This workshop looks at a nanobody built against a response regulator from an Elusimicrobiota bacterium.

Target: MSGTVLIVEDDPSIREMMQEALAAQGHSAMVAASGEEALTLLEIRPVDLVIMDLRMPGMNGVETAIAMKHRWPHRPIILCTVCEEWRVREHIGRSIQAYLPKPFTFHQLKDTVETTLAGVP
Starting nanobody, the first parent: QVQLVESGGGLVQAGGSLRLSCAASGLTSSTYALGWFRQAPGKEREFVAAILPSGRIDYADSVKGRFTISRDNSKNTQYLQMNSLKPEDTAVYYCAAIRVYLSSPARIEIYWGQGTQVTVSS

This is the structural model for those sequences.
Amino acid sequence: MSGTVLIVEDDPSIREMMQEALAAQGHSAMVAASGEEALTLLEIRPVDLVIMDLRMPGMNGVETAIAMKHRWPHRPIILCTVCEEWRVREHIGRSIQAYLPKPFTFHQLKDTVETTLAGVP
Amino acid sequence: QVQLVESGGGLVQAGGSLRLSCAASGLTSSTYALGWFRQAPGKEREFVAAILPSGRIDYADSVKGRFTISRDNSKNTQYLQMNSLKPEDTAVYYCAAIRVYLSSPARIEIYWGQGTQVTVSS
């Protein structure tokens, strides 16, 4: 299953790597460097899935995910972070549909994205 | 107080070119994304192109490679250069200014122009 994925990440190298990896898997990838930019893109473009970094300057990924869910309650969000899963577990199944640890492999990215697009936690 | 005025629409033959302009007034900063949308008769308004506050540009797949969006920050004006026009591009084109406030709940401000007609004859 292919889809349009929005990557919310302030590090240009990570953004580029994820775009290339998702394109190689047959997905369209869009990028945003901030929560505000991500919300703008969600307003103007169809997006099937969001991958969001927890830690960015001036941004809390969980708070941004909550703000997104208020406006797009069915848009799945993957939290991609260096923080261990147990630290964010209470949000999984609510504002966040999946967790992707950093660092991640190509396989981990592929599996998490495809599972989330299919609607299976 | 924010006003957007489009210009440059008209009738053009297929394969031709048009340049749309959108002059903005009342914007107090460059924190707005500036974009173009279009609406053909009987269809929903659809995205065409945008320049995000970061300077990043995004295009709809249907226009990528044919349309170019640009802006002149000194004049608060954005442009849409439309090349290789097709009858399918016939629509009213709207300029938009979009600002998002990341708050709880998030607030989204959108300002629209009145639209300019583009008609592409075969």
């Amino acid at each position: 299953m292919s889809g349009t994925v929005l990557i919310v990440e302030d590090d240009p190298s990570i953004r580029e790597m994820m775009q290339e990896a998702l394109a190689a898997q047959g997905h369209s990838a869009m990028v945003a460097a901030s929560g505000e930019e991500a919300l703008t893109l969600l307003e103007i473009r169809p997006v099937d899935l969001v991958i969001m970094d927890l830690r960015m300057p001036g941004m809390n990924g969980v708070e941004t995910a909550i703000a997104m869910k208020h406006r797009w309650p069915h848009r799945p969000i993957i939290l991609c972070t260096v923080c261990e899963e147990w630290r964010v577990r209470e949000h999984i199944g609510r504002s966040i549909q999946a967790y992707l640890p950093k660092p991640f492999t190509f396989h981990q990215l592929k599996d998490t994205v495809e599972t989330t697009l299919a609607g299976v936690p | 107080q924010v006003q957007l005025v489009e210009s440059g629409g008209g009738l053009v033959q297929a394969g031709g070119s048009l340049r749309l302009s959108c002059a903005a007034s009342g914007l107090t900063s460059s924190t707005y994304a500036l974009g173009w949308f279009r609406q053909a008769p009987g269809k929903e308004r659809e995205f065409v192109a945008a320049i995000l506050p970061s300077g990043r540009i995004d295009y709809a797949d249907s226009v990528k490679g044919r349309f170019t969006i640009s802006r002149d920050n000194s004049k608060n004006t954005q442009y849409l250069q439309m090349n290789s026009l097709k009858p399918e591009d016939t629509a009213v084109y709207y300029c938009a200014a979009i600002r998002v406030y990341l708050s709880s709940p998030a607030r989204i401000e959108i300002y629209w122009g009145q639209g300019t007609q583009v008609t592409v004859s075969s």

Structures and outcomes alike are computed, not measured: a model's view of the interface, rather than an assay, settles every result below. Residues are numbered sequentially along each chain as shown.

Rate leucine in place of Ala33, in the nanobody's CDR1: helps, hurts, or neutral?

Result: Predicted to hurt, so the parent stays as it was. In the parent, Ala33 makes only slight contact with the target's Thr40. With Leu33 the model cannot settle on a placement it trusts, so there are no new contacts to read. The larger apolar side chain may not fit this version of the interface, but the contacts cannot confirm that.

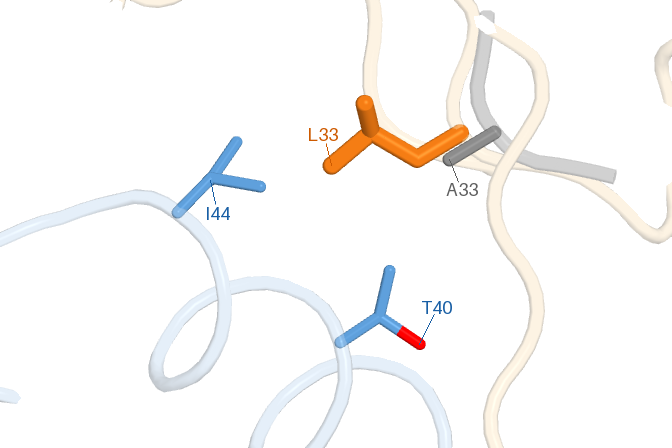
Leucine in place of Ala33, with the old side chain in gray, the new one in orange, and the target's Thr40 and Ile44 in blue. Dashes in these pictures mark polar contacts in a single prediction; some don't hold up in repeat predictions, and the text doesn't count them.

I'm curious, and would appreciate your insight, about whether threonine in place of Leu102, in CDR3, leaves the target bound more firmly than the parent does.

Result: No, less firmly, by prediction, and the swap is dropped. Leu102 lies against the target's Gly35 and Glu36. Thr102 gives no reliable pose, so its own contacts are unknown. A likely reason is that threonine is smaller and more polar, and offers less apolar surface than leucine.

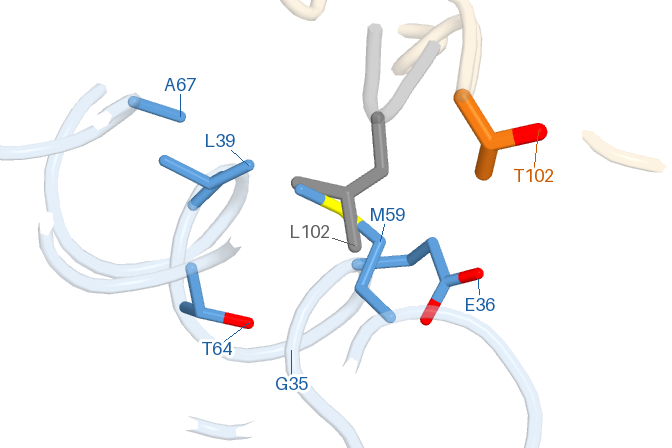
Threonine in place of Leu102, near the target's Gly35, Glu36, Leu39, Met59, Thr64 and Ala67.

Give a verdict on alanine in place of Val100, also in CDR3: tighter, looser, or same binding?

Result: Tighter, according to the model, and this variant becomes the parent. Val100 rests on the target's Leu39 and Thr40; Ala100 rests on Glu36 and Leu39 instead. Two binder neighbors, Ala106 and Ile108, now also reach the target's Leu39. Perhaps the smaller side chain lets the rest of the loop settle closer around that leucine.

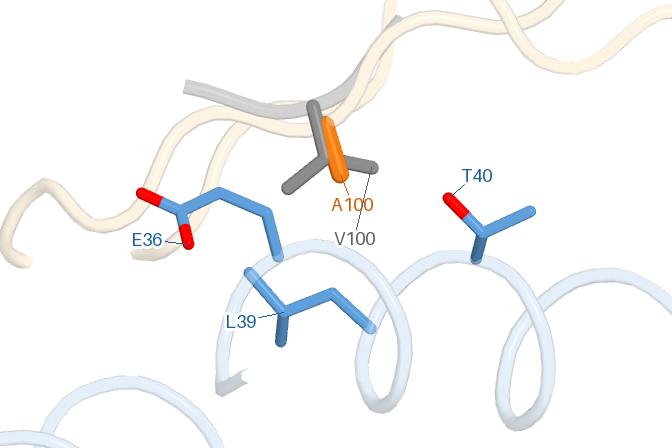
Alanine in place of Val100, near the target's Glu36, Leu39 and Thr40.

With threonine in place of Ala100, glycine in place of Ser104 and valine in place of Ile108, all in CDR3, would the binder bind better or worse?

Result: Worse, apparently, in the model's estimate, and the parent is kept. Thr100 gains hydrogen bonds to the target's Glu36 and Thr40 and still touches Leu39. Position 104 has no steady contact before or after. Val108 keeps the target's Glu43 and Arg71 but loses Leu39, which fits its shorter side chain. That loss may matter more than the new hydrogen bonds, though three swaps made together cannot be separated.

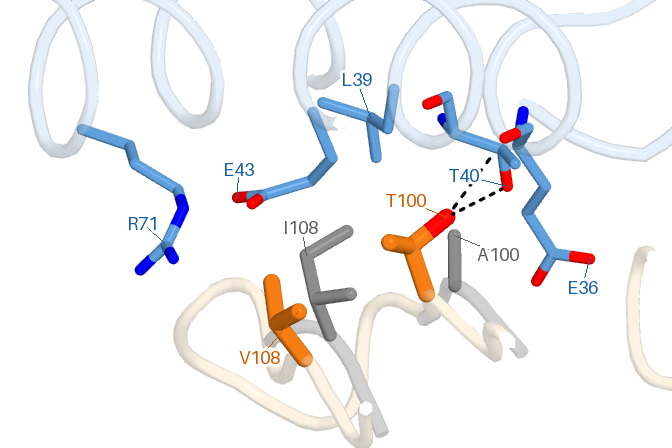
Threonine in place of Ala100 and valine in place of Ile108, near the target's Glu36, Leu39, Thr40, Glu43 and Arg71.

Explain whether the variant with glutamate in place of Ser54 (CDR2), leucine in place of Tyr101 and isoleucine in place of Leu102 (both CDR3) gains or loses affinity for the target compared with the parent.

Result: It is predicted to lose affinity, and by a wide margin, so the parent stands. In the parent, Ser54 hydrogen-bonds to the target's Glu37, Tyr101 lightly meets Leu39, and Leu102 lies against Gly35, Glu36, Leu39 and Met59. The variant has no dependable pose. One plausible problem is charge, since Glu54 would bring a second negative group toward Glu37, but the trio cannot be untangled.

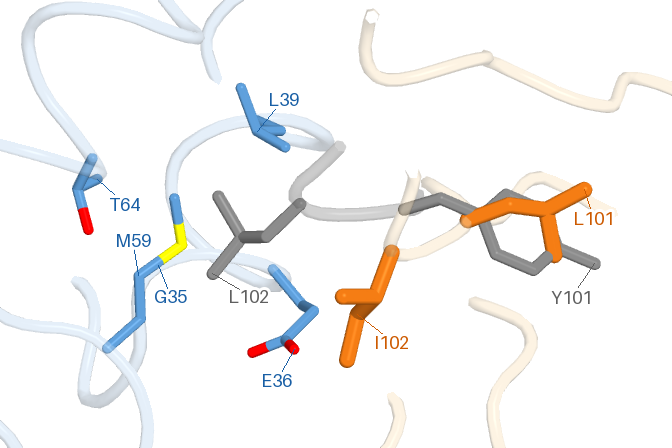
Isoleucine in place of Leu102 and leucine in place of Tyr101, laid onto the earlier design's pose, near the target's Gly35, Glu36, Leu39, Met59 and Thr64.

Say whether leucine in place of Ala106, in CDR3, hurts or helps the binder's binding to the target.

Result: It hurts, by prediction, and is not carried forward. Both alanine and leucine sit against the target's Leu39 and Ala67. Elsewhere, the binder's Ile98 picks up the target's Ile44, while its Ile108 lets go of Leu39. One contact gained and one lost do not clearly explain the drop.

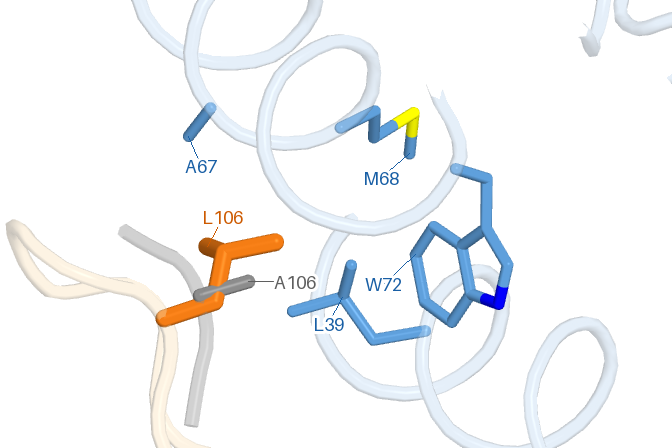
Leucine in place of Ala106, near the target's Leu39, Ala67, Met68 and Trp72.

Rate glutamine in place of Arg56, in CDR2: helps, hurts, or neutral?

Result: Neutral, as far as the model can tell, and the parent is unchanged. Arg56 lies along the target's Val31 but close to Arg15, a like charge. Gln56 removes that clash of charges and keeps Val31. Nearby, Pro53 gains the target's Glu37, and Leu102 trades Gly35 for Ala67. Relieving the repulsion does not seem to be enough by itself to lift the prediction.

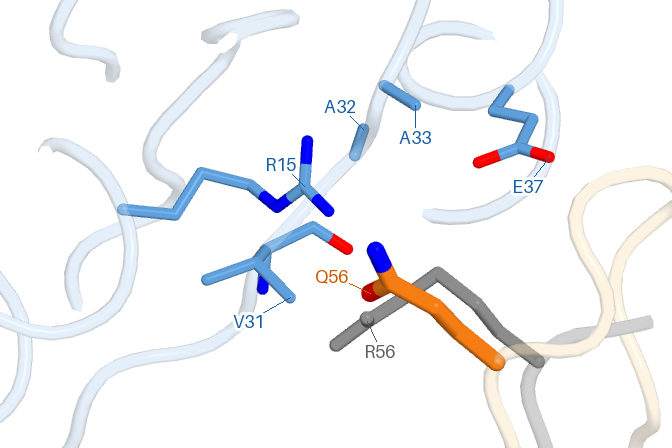
Glutamine in place of Arg56, near the target's Arg15, Val31, Ala32, Ala33 and Glu37.

I'm curious, and would appreciate your insight, about whether isoleucine in place of Arg56 (CDR2), with valine in place of Ile98 and arginine in place of Tyr101 (both CDR3), leaves the target bound more firmly than the parent does.

Result: Yes, more firmly, by prediction, and all three swaps pass into the new parent. Ile56 nestles against the target's Arg15, Val31, Ala32 and Ala33. Val98 has firmer contact with Thr40 and Ile44 than Ile98 had, while Arg101 touches nothing steadily. Pro53 gains Glu37, and Ile108 loses Leu39. Apolar Ile56 meeting a mostly apolar patch is a reasonable explanation, but the swaps were not tested apart.

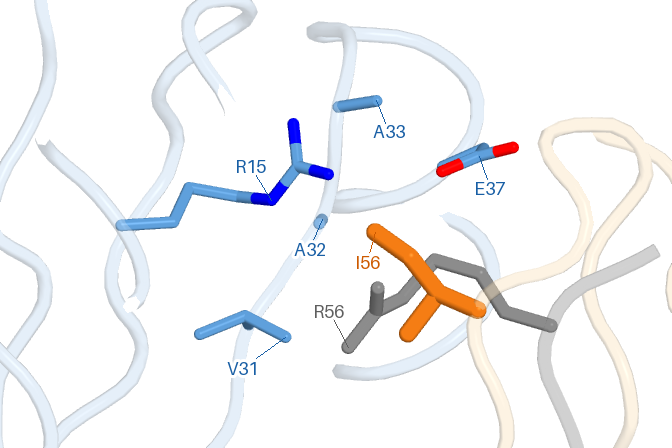
Isoleucine in place of Arg56, near the target's Arg15, Val31, Ala32, Ala33 and Glu37.

Give a verdict on leucine in place of Ala106, tried again on this newer parent: tighter, looser, or same binding?

Result: About the same, the model suggests, so the parent keeps its alanine. Ala106 only grazes the target's Leu39 and Ala67; Leu106 sits more fully on Leu39. Ala100 also gains Thr40, and the backbone of Leu102 hydrogen-bonds to Glu36. These extra contacts bring no predicted benefit, and the contacts do not show why.

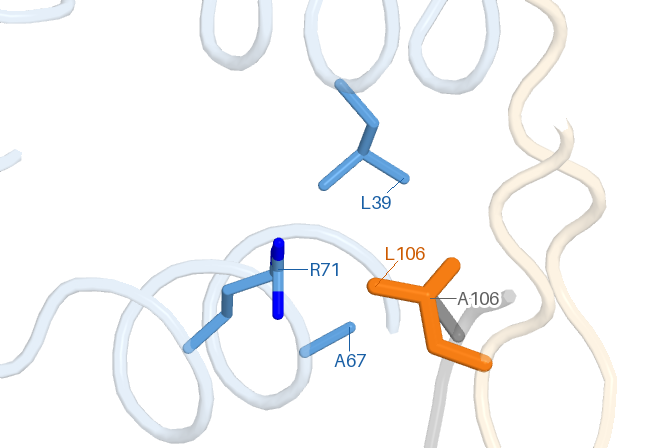
Leucine in place of Ala106 on the newer parent, near the target's Leu39, Ala67 and Arg71.

With glycine in place of Ala50, glutamate in place of Asp58 and phenylalanine in place of Tyr59, all in CDR2, would the binder bind better or worse?

Result: Far worse, in the model's estimate, and none of the three is kept. Asp58 forms a salt bridge with the target's Arg45. Glu58 carries the same charge but loses that bridge, turning to Met30 and the backbone of Val31. Position 59 keeps its backbone hydrogen bond to Arg45, and Ala50 had only a faint contact with Ile44 to lose. The broken salt bridge is the likeliest cause, though the swaps came together.

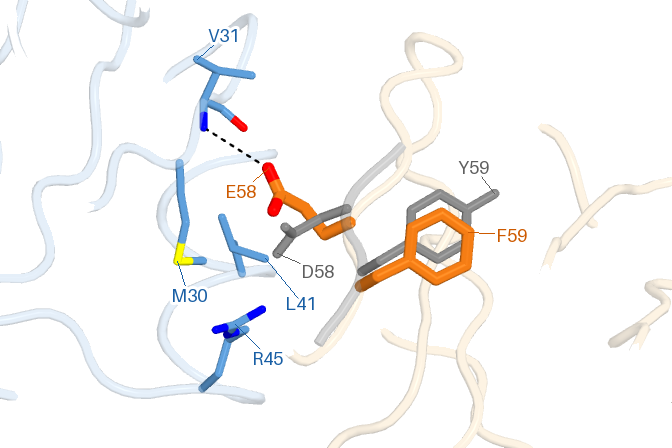
Glutamate in place of Asp58 and phenylalanine in place of Tyr59, near the target's Met30, Val31, Leu41 and Arg45.

Explain whether the variant with leucine in place of Ala33, the CDR1 swap seen at the outset, now gains or loses affinity for the target compared with the parent.

Result: It gains affinity, by prediction, and becomes the parent. Ala33 touches only the target's Thr40, whereas Leu33 reaches Thr40, Leu41 and Ile44. The added apolar contact probably helps. The same swap fared worse on the starting design, so its value seems to depend on the surrounding residues.

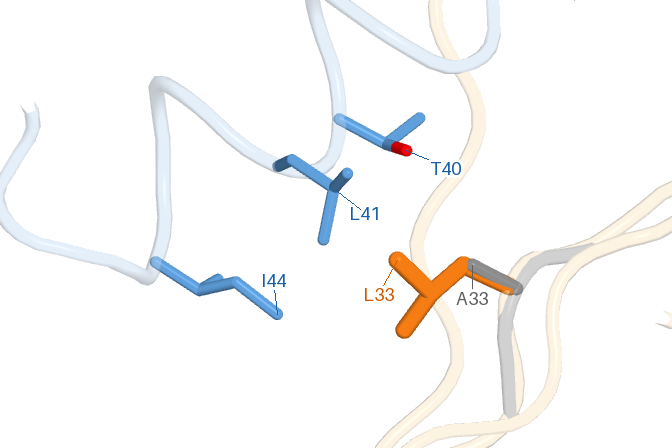
Leucine in place of Ala33 on the newer parent, near the target's Thr40, Leu41 and Ile44.

Say whether isoleucine in place of Val98, in CDR3, hurts or helps the binder's binding to the target.

Result: Neither, by prediction; the two are about equal, and valine stays. Val98 sits on the target's Thr40, and Ile98 adds Ile44. Meanwhile the binder's Asp58 loses its contact with Met30. Valine and isoleucine are both apolar and close in size, which may be why little changes.

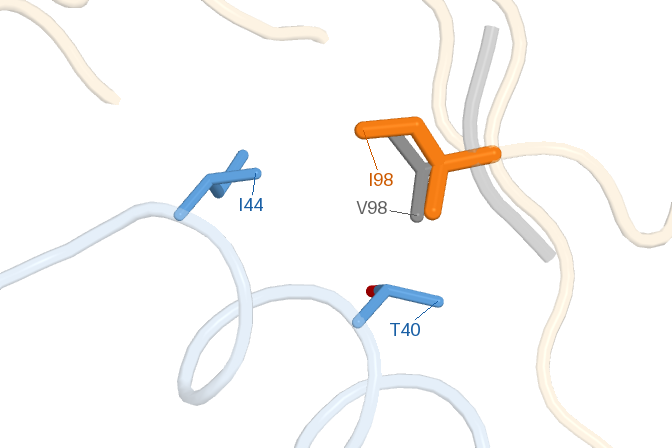
Isoleucine in place of Val98, near the target's Thr40 and Ile44.

Rate alanine in place of Ser54, in CDR2: helps, hurts, or neutral?

Result: It hurts, and badly, by prediction; serine stays in the parent. Ser54 hydrogen-bonds to the target's Glu37 through both its backbone and its side chain. Ala54 keeps only the backbone bond. Other residues gain contacts with Ala32 and Thr40, yet the prediction still falls, so the lost side-chain hydrogen bond probably matters a good deal.

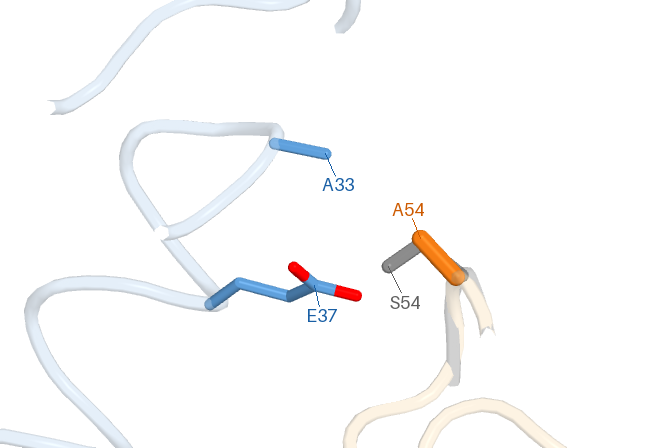
Alanine in place of Ser54, near the target's Ala33 and Glu37.

I'm curious, and would appreciate your insight, about whether glutamine in place of Pro105, in CDR3, leaves the target bound more firmly than the parent does.

Result: No, just about as firmly, by prediction, and proline remains. Pro105 has only a passing contact with the target's His70, and Gln105 has no steady one. With so little at stake here, a small change is unsurprising.

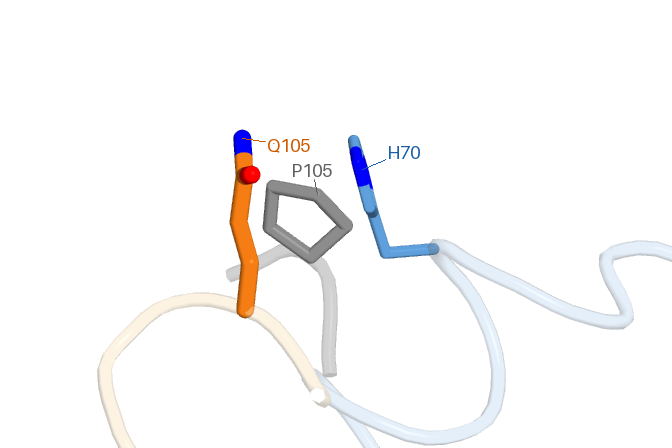
Glutamine in place of Pro105, near the target's His70.

Give a verdict on glycine in place of Leu33, in CDR1: tighter, looser, or same binding?

Result: Much looser, the model predicts, and the parent keeps leucine. Leu33 covers the target's Thr40, Leu41 and Ile44; Gly33, with no side chain to offer, leaves just a trace of contact with Thr40. Val98 picks up Glu43 and Ile44, and the backbone of Ala100 hydrogen-bonds to Thr40, but this does not make up the predicted loss.

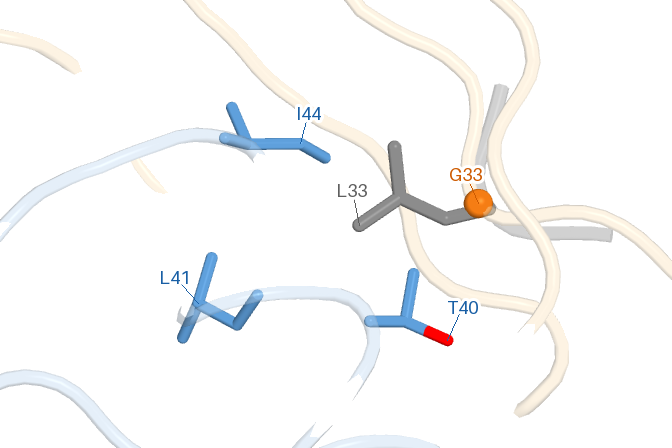
Glycine in place of Leu33, near the target's Thr40, Leu41 and Ile44.

The best design overall is therefore the parent that carries Leu33, Ile56, Val98, Ala100 and Arg101. It is predicted to bind far better than the starting nanobody.

Final nanobody: QVQLVESGGGLVQAGGSLRLSCAASGLTSSTYLLGWFRQAPGKEREFVAAILPSGIIDYADSVKGRFTISRDNSKNTQYLQMNSLKPEDTAVYYCAAVRARLSSPARIEIYWGQGTQVTVSS

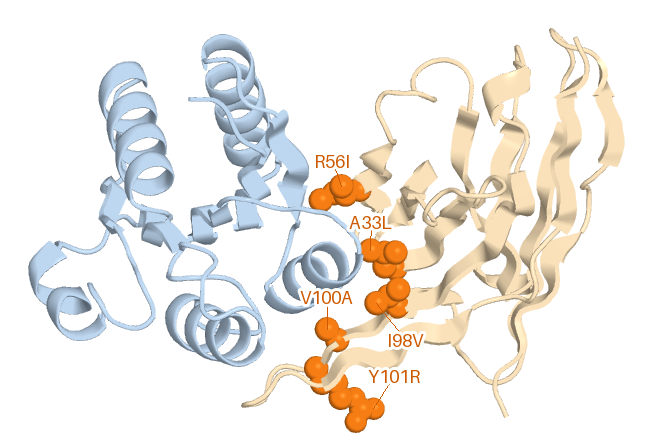
The whole final complex, with the target in pale blue, the binder in pale orange, and the side chains that differ from the start as orange spheres.

What does this target want from a binder? The predictions favor apolar side chains over its Leu39, Thr40, Leu41 and Ile44. At binder position 33, leucine is expected to beat both alanine and glycine in the later background, though not alanine in the starting one. Position 102 favors leucine: threonine alone is predicted to be worse, while isoleucine failed only in company. Position 100 favors small alanine over valine; threonine there was tested only alongside other swaps. At position 98, valine and isoleucine look interchangeable.

The polar contacts ask for more precision. Position 54 favors serine, whose side chain hydrogen-bonds to the target's Glu37; alanine gives that up, and glutamate, tested only in a group, risks repulsion. Position 58 favors aspartate for its salt bridge with the target's Arg45, and the longer glutamate is a doubtful substitute, also judged only in a group. At position 56, near the target's Arg15, isoleucine is promising but never isolated, and glutamine does no better than arginine.

Finally, the predictions advise against enlarging position 106, where leucine never improved on alanine, and against expecting much from position 105, at the edge. Added contacts alone are a poor guide: several variants gained some and were still predicted to be no better, or worse.